# Fitting a minibinder to MESH1

The surface we are looking at is a stretch of neighbouring helices on MESH1, a guanosine-3',5'-bis(diphosphate) 3'-pyrophosphohydrolase. Leucines and valines fill its middle, with aromatic and charged side chains toward the edges. Over it lies a 69-residue binder made of three helices.

The target: MAAYPQAALLHDTVEDTDTTLDEVELHFGAQVRRLVEEVTDDKTLPKLERKRQQVEQAPHSSPGAKLVKLADKLHNLRDLNRCTPKGWSEHRVQEYFEWAAQVVKGLQGTNQQLEEALKQLFEERGLTL

The starting binder: SERREFIERIFNIAKKRLSHFSKNIKKVLLAIIIAEVFELAEERGFELDEEAIEEIFSIGKEILEDINQ

The predicted pose of the binder on its target:
Amino acid sequence: MAAYPQAALLHDTVEDTDTTLDEVELHFGAQVRRLVEEVTDDKTLPKLERKRQQVEQAPHSSPGAKLVKLADKLHNLRDLNRCTPKGWSEHRVQEYFEWAAQVVKGLQGTNQQLEEALKQLFEERGLTL
Amino acid sequence: SERREFIERIFNIAKKRLSHFSKNIKKVLLAIIIAEVFELAEERGFELDEEAIEEIFSIGKEILEDINQ
Repeated sequence: MAAYPQAALLHDTVEDTDTTLDEVELHFGAQVRRLVEEVTDDKTLPKLERKRQQVEQAPHSSPGAKLVKLADKLHNLRDLNRCTPKGWSEHRVQEYFEWAAQVVKGLQGTNQQLEEALKQLFEERGLTL
Repeated sequence: SERREFIERIFNIAKKRLSHFSKNIKKVLLAIIIAEVFELAEERGFELDEEAIEEIFSIGKEILEDINQ
């Protein structure tokens, strides 16, 4: 009696994201599901690559995704101005603003009031859209 | 105020629907709802000055804190 059972088990995979998107669609509809997909980073990529992709993909986003991305950047930049994150230098905060300006450049033409609010934040740090 | 009550009503409806989702998905869905609040506020004639923007963010943050309890 020397045979060990070979447990070649299929794992639950990264399907948690797919299941969650199916639940989003069930509760909010297909349009919201597509927005979630468009604005969610690919977490399998390194952080630097995810940030580069946001810049590259911004101008190709749907109008709804562009609006959501503008709101997200406005929120994050206002938070940075109110409270510097623990462990962040002013140089790192400035670099974040510089990156965010590149993303927002690709989102222009979407919502005038959000874009003007962002423009003011960038101008306070010497950045031009 | 009428603007604050309008914004709070939208977020309260959304809060009930968000309880089913993971923390990361709740954040994304809340960003979508915030964007929709911006659009609806403009359609209703509410000004999106600094005070209005702060109200939207403040209510959104309160909802995130309540959901994650």

Every structure and outcome here is computed, and none has been tested at the bench. At each step we mutate the best design so far, the parent, and compare the variant with it.

## I25->E and A35->K

Change: I25->E with A35->K. Predicted effect on the binder's hold on the target: far looser. In the parent, binder I25 rests on target T20, and binder A35 sits against target L67 and V68. The variant has no reliable placement. Burying charge among greasy side chains is a likely cost, though we cannot say which mutation matters more.

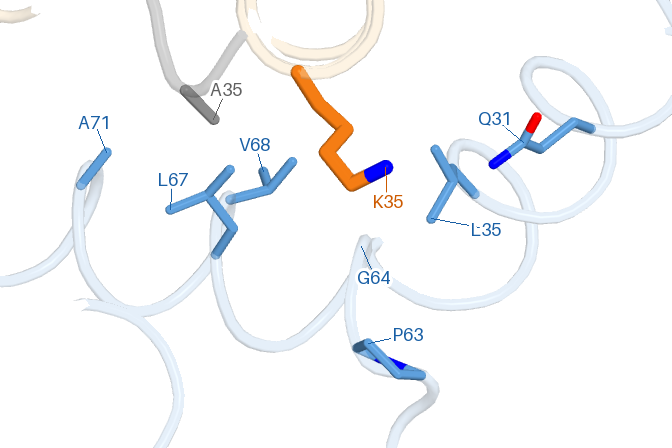
A35->K near target L35, L67 and V68, with the old side chain in gray, the new one in orange and target residues in blue. The close-ups each come from a single predicted structure, whose polar contacts are dashed; a bond that most other predictions lack is treated as absent in the text.

## F38->R

F38->R is expected to weaken binding greatly. This phenylalanine on the binder's second helix lies against target L114, and with arginine there, the complex cannot be modelled with confidence. Presumably a charged group is a poor substitute for a ring beside that leucine.

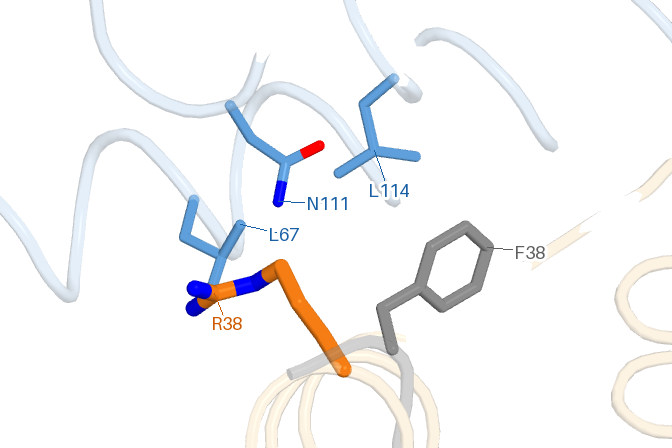
F38->R, laid onto the parent's pose, with target L67, N111 and L114.

## I32->L and K61->I

The predicted interaction between the target and the I32->L, K61->I variant suffers badly. Binder I32 touches target V68, while K61, on the binder's third helix, forms a salt bridge with target D79. The variant's position is too uncertain to read contacts from, so this step cannot separate the mutations.

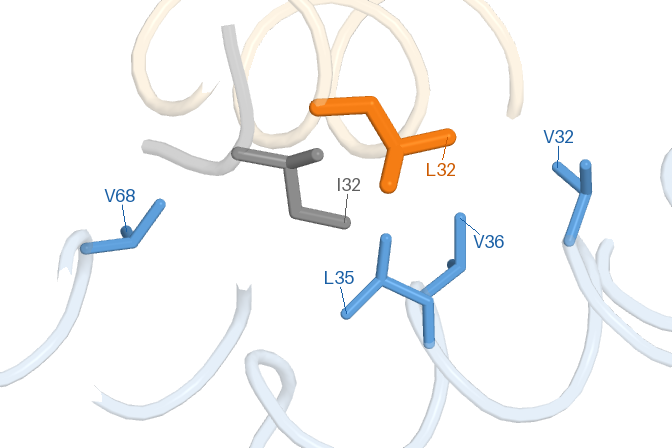
I32->L among target V32, L35, V36 and V68.

## K61->D

I'd call K61->D a big predicted winner for binding the target. The binder trades its salt bridge with target D79 for a hydrogen bond to target H75. Elsewhere, binder H20 gains contact with target H27, binder F38 with target A71, and binder I53 with target L114.

The new aspartate sits close to the like charge of D79, so charge pairing does not explain the gain. Perhaps the shorter side chain lets the binder settle better. This variant becomes the parent.

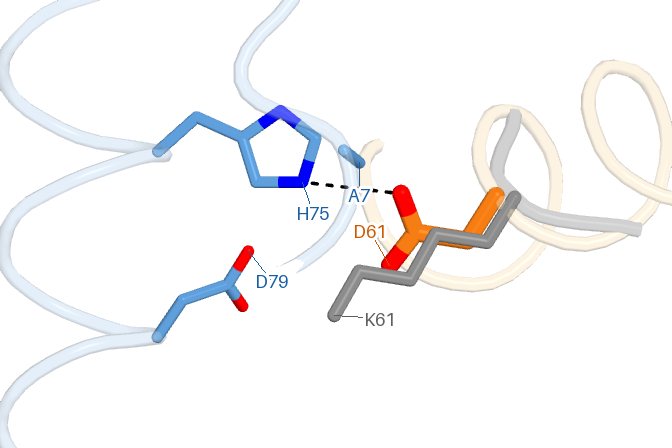
K61->D beside target H75 and D79.

## H20->F and I25->M

Change: H20->F with I25->M. Effect on the binder's modelled hold: tighter. Binder F20 keeps the histidine's contact with target H27. The methionine, on the second helix, reaches target V24 and V36, where the isoleucine met T20, and binder I32 picks up target V32. Fuller hydrophobic contact is a plausible reason, but the credit belongs to the pair. We carry both forward.

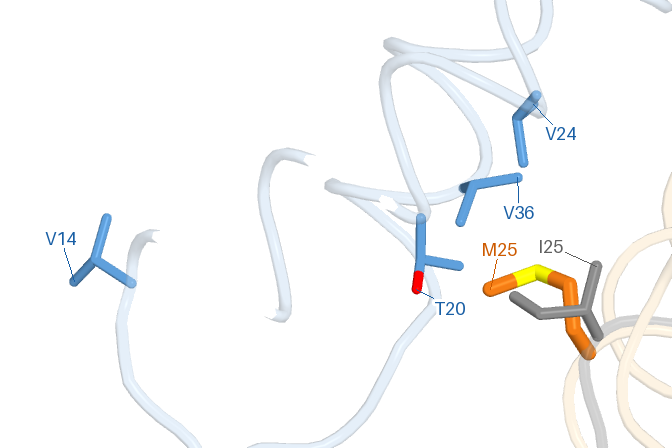
I25->M with target V14, T20, V24 and V36.

## M25->E and F57->V

M25->E with F57->V is expected to weaken binding sharply. Binder M25 lies on target V24 and V36, and binder F57 spans target L74, H75 and R78. No dependable complex emerges. Either a charge against the valines or the loss of a broad ring could be responsible.

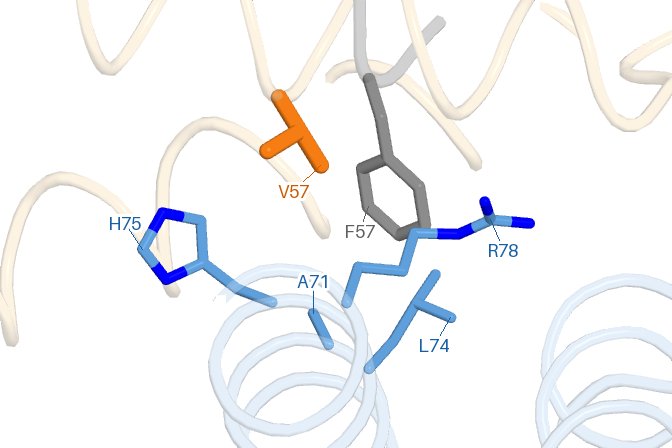
F57->V facing target A71, L74, H75 and R78.

## R17->L and I53->Y

With R17->L and I53->Y, the modelled interaction suffers heavily. R17, on the binder's first helix, hydrogen-bonds to the backbone of target H27 and leans on target F28. Binder I53 nestles among target L74, R78 and L114. The variant cannot be placed reliably. Leucine cannot make that hydrogen bond, and tyrosine may be too bulky for the isoleucine's space.

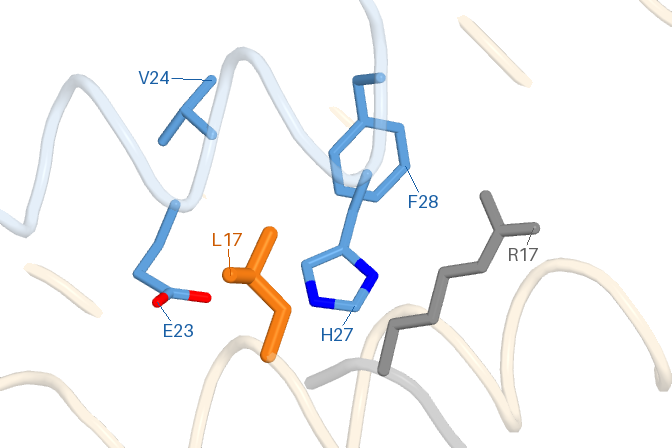
R17->L near target E23, V24, H27 and F28.

## L18->Y and V28->W

I'd call L18->Y with V28->W a heavy loser for predicted binding. Binder L18 touches target F28, but the tyrosine finds no lasting partner. Binder V28 sits on target V36, whereas the tryptophan reaches target V39, V68 and D72. Some contacts appear elsewhere, yet binder F20 leaves target H27, and binder I32 leaves target V32 and V36. The added bulk may push the binder out of its seat.

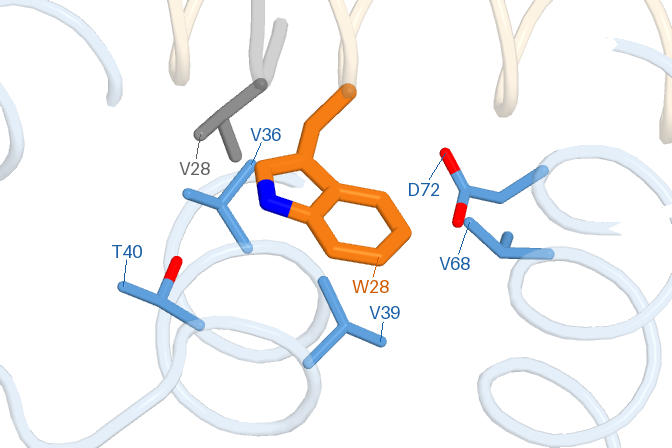
V28->W among target V36, V39, T40, V68 and D72.

## I32->L

Change: I32->L, this time alone. Predicted effect on the hold: far looser. The leucine keeps target L35, V36 and V68 but loses target V32. Farther off, binder F38 loses target A71 and binder I53 loses target L74, and new contacts, including a hydrogen bond from binder K27 to target N76, do not compensate.

Leucine and isoleucine differ only in where they branch, so I infer that this site is sensitive to shape. This mutation could also account for the earlier result with K61->I.

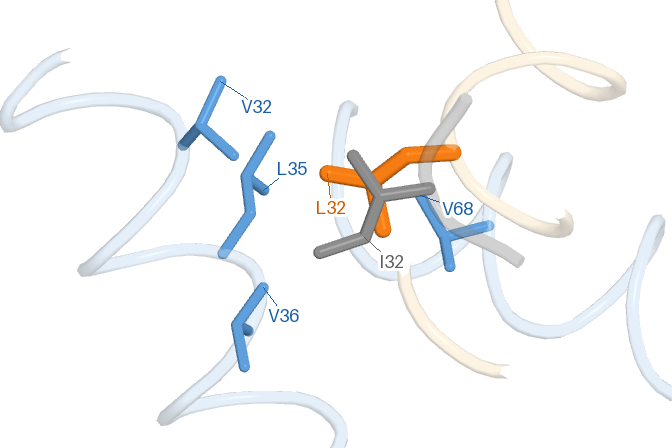
I32->L on its own, with target V32, L35, V36 and V68.

## E50->D

E50->D is expected to leave binding about as it is. On the binder's third helix, either acid forms a salt bridge with target R78, probably because the long arginine can adjust. We keep the parent.

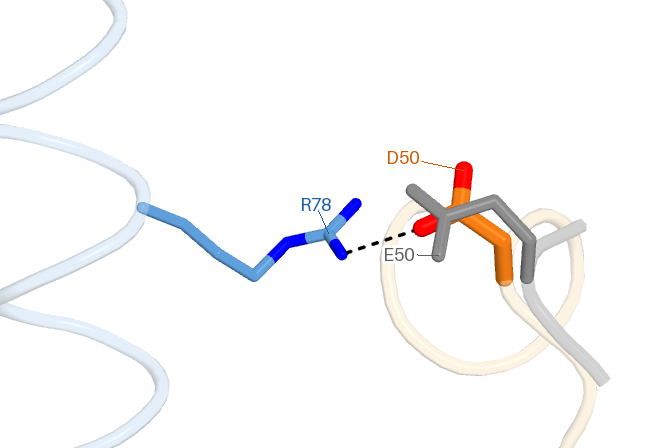
E50->D beside target R78.

## F21->M

The computed interaction between the target and the F21->M variant suffers greatly. From the loop after the binder's first helix, F21 lies against target E23, V24, H27 and F28. Methionine makes no consistent contact, and the whole binder shifts. Despite a new salt bridge from binder K27 to target D72, binder R17, F20 and M25 lose their contacts with target F28, H27 and V24, respectively. The ring appears to anchor this end.

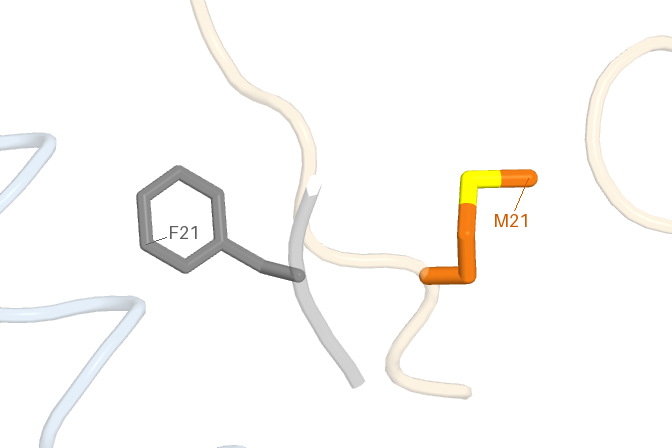
F21->M, with the old binder laid onto the new pose and no target residue near enough to draw.

## E42->Q

I'd call E42->Q roughly neutral for predicted binding. The glutamate, on the binder's second helix, hydrogen-bonds to target N111 and Q113. Glutamine keeps the bond to N111, and binder L48 gains contact with target L114. The charge seems dispensable, and the parent stays.

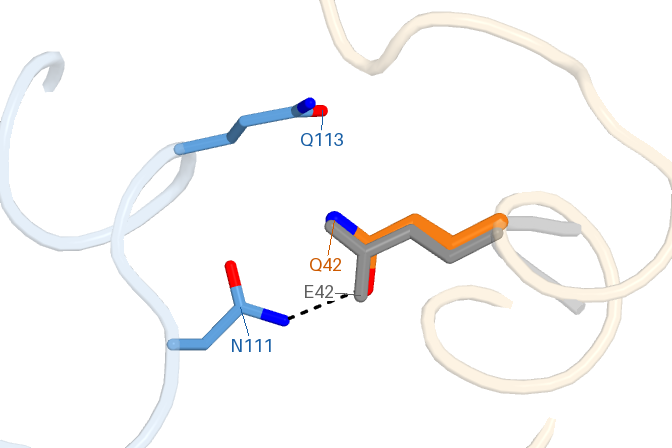
E42->Q with target N111 and Q113.

## L48->V and E50->F

Change: L48->V with E50->F. Expected effect on the hold: looser. L48, in a binder loop, rests on target Q113 and hydrogen-bonds to it through the backbone, while valine only grazes it. Binder F50 gives up the salt bridge with target R78 to touch target A117, and binder E42 also loses its bond to Q113. The new greasy contact apparently does not repay these losses, though either mutation could be the main cost.

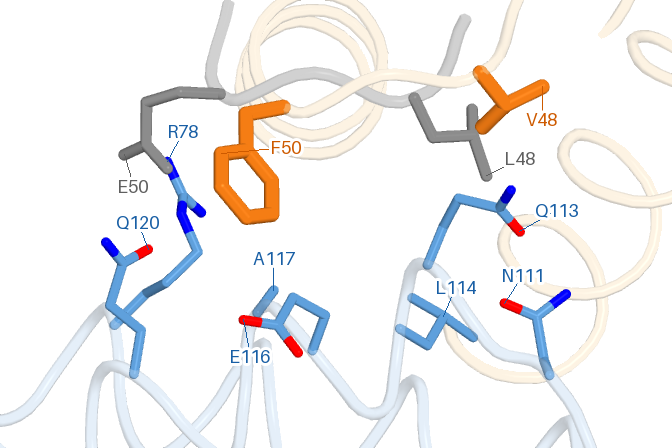
L48->V and E50->F near target R78, Q113, L114 and A117.

## F21->H and E54->Q

F21->H with E54->Q is expected to weaken binding severely. The histidine only brushes target T20 and E23, leaving the phenylalanine's patch uncovered. Binder E54 forms salt bridges with target R78 and R82, while glutamine scarcely reaches R78. Binder F20 and I32 lose contacts too. A smaller, more polar ring and a missing charge may both contribute.

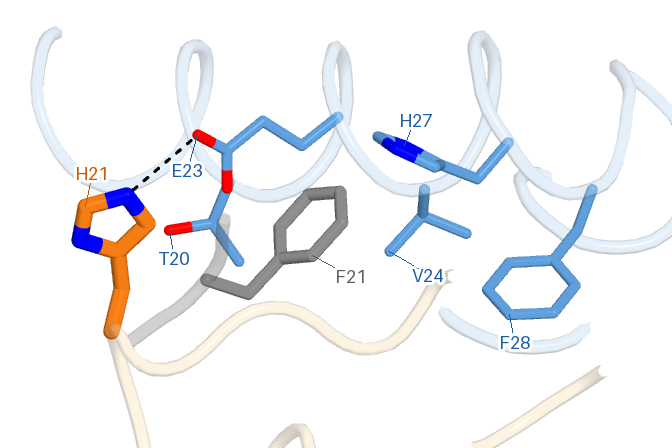
F21->H with target T20, E23, V24, H27 and F28.

## S22->D

The predicted interaction with the S22->D variant is essentially unaffected. Neither serine nor aspartate at this binder loop position keeps in contact with the target, which probably explains the tolerance. We stay with the parent.

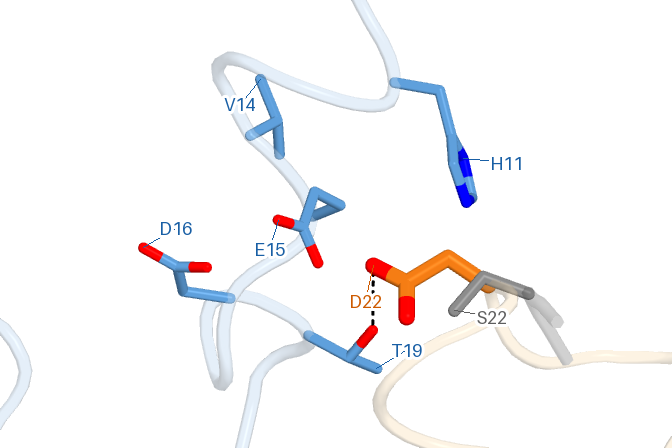
S22->D with target H11, V14, E15, D16 and T19.

## F21->Y and A31->W

I'd call F21->Y with A31->W a loser for modelled binding. The tyrosine keeps target V24 and F28, adds T20, and hydrogen-bonds to target H27 and the backbone of E23. Binder A31 hardly meets target V68, while tryptophan reaches target L9, A71, D72 and H75. With so much gained, the contacts do not readily explain the outcome. One clue is that binder I32 loses target V68, perhaps displaced by its bulky new neighbour.

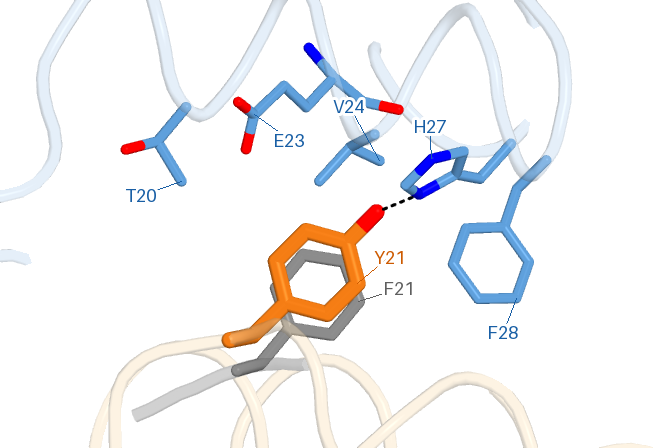
F21->Y with target T20, E23, V24, H27 and F28.

## The resulting design

The best design carries K61->D, H20->F and I25->M. Its interface is modelled with confidence, and it is predicted to bind far better than the start.

Its sequence: SERREFIERIFNIAKKRLSFFSKNMKKVLLAIIIAEVFELAEERGFELDEEAIEEIFSIGDEILEDINQ

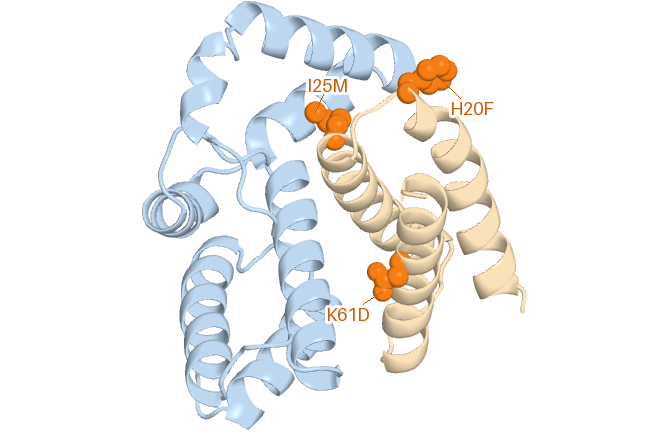
The final complex, with the target in pale blue, the binder in pale orange and the mutated side chains as orange spheres.

## What MESH1 wants from a binder

The predictions favor a closely fitted hydrophobic centre. The clearest cases, each changed alone, are binder F21 against target V24, H27 and F28, binder I32 among the target's valines and L35, and binder F38 against target A71 and L114. Evidence from paired mutations also supports F20 and M25, small side chains at binder positions 28, 31 and 35, and keeping R17, L18, L48, I53 and F57.

At the polar edge, the strongest single gain comes from aspartate at binder position 61, hydrogen-bonded to target H75. The favored designs keep acids at binder positions 50 and 54, facing target R78 and R82. Either acid serves at 50, glutamate or glutamine serves at 42, and position 22 accepts serine or aspartate.

The predictions argue against putting charge into the greasy centre, crowding it with large rings, or assuming that one hydrophobic side chain can stand in for another.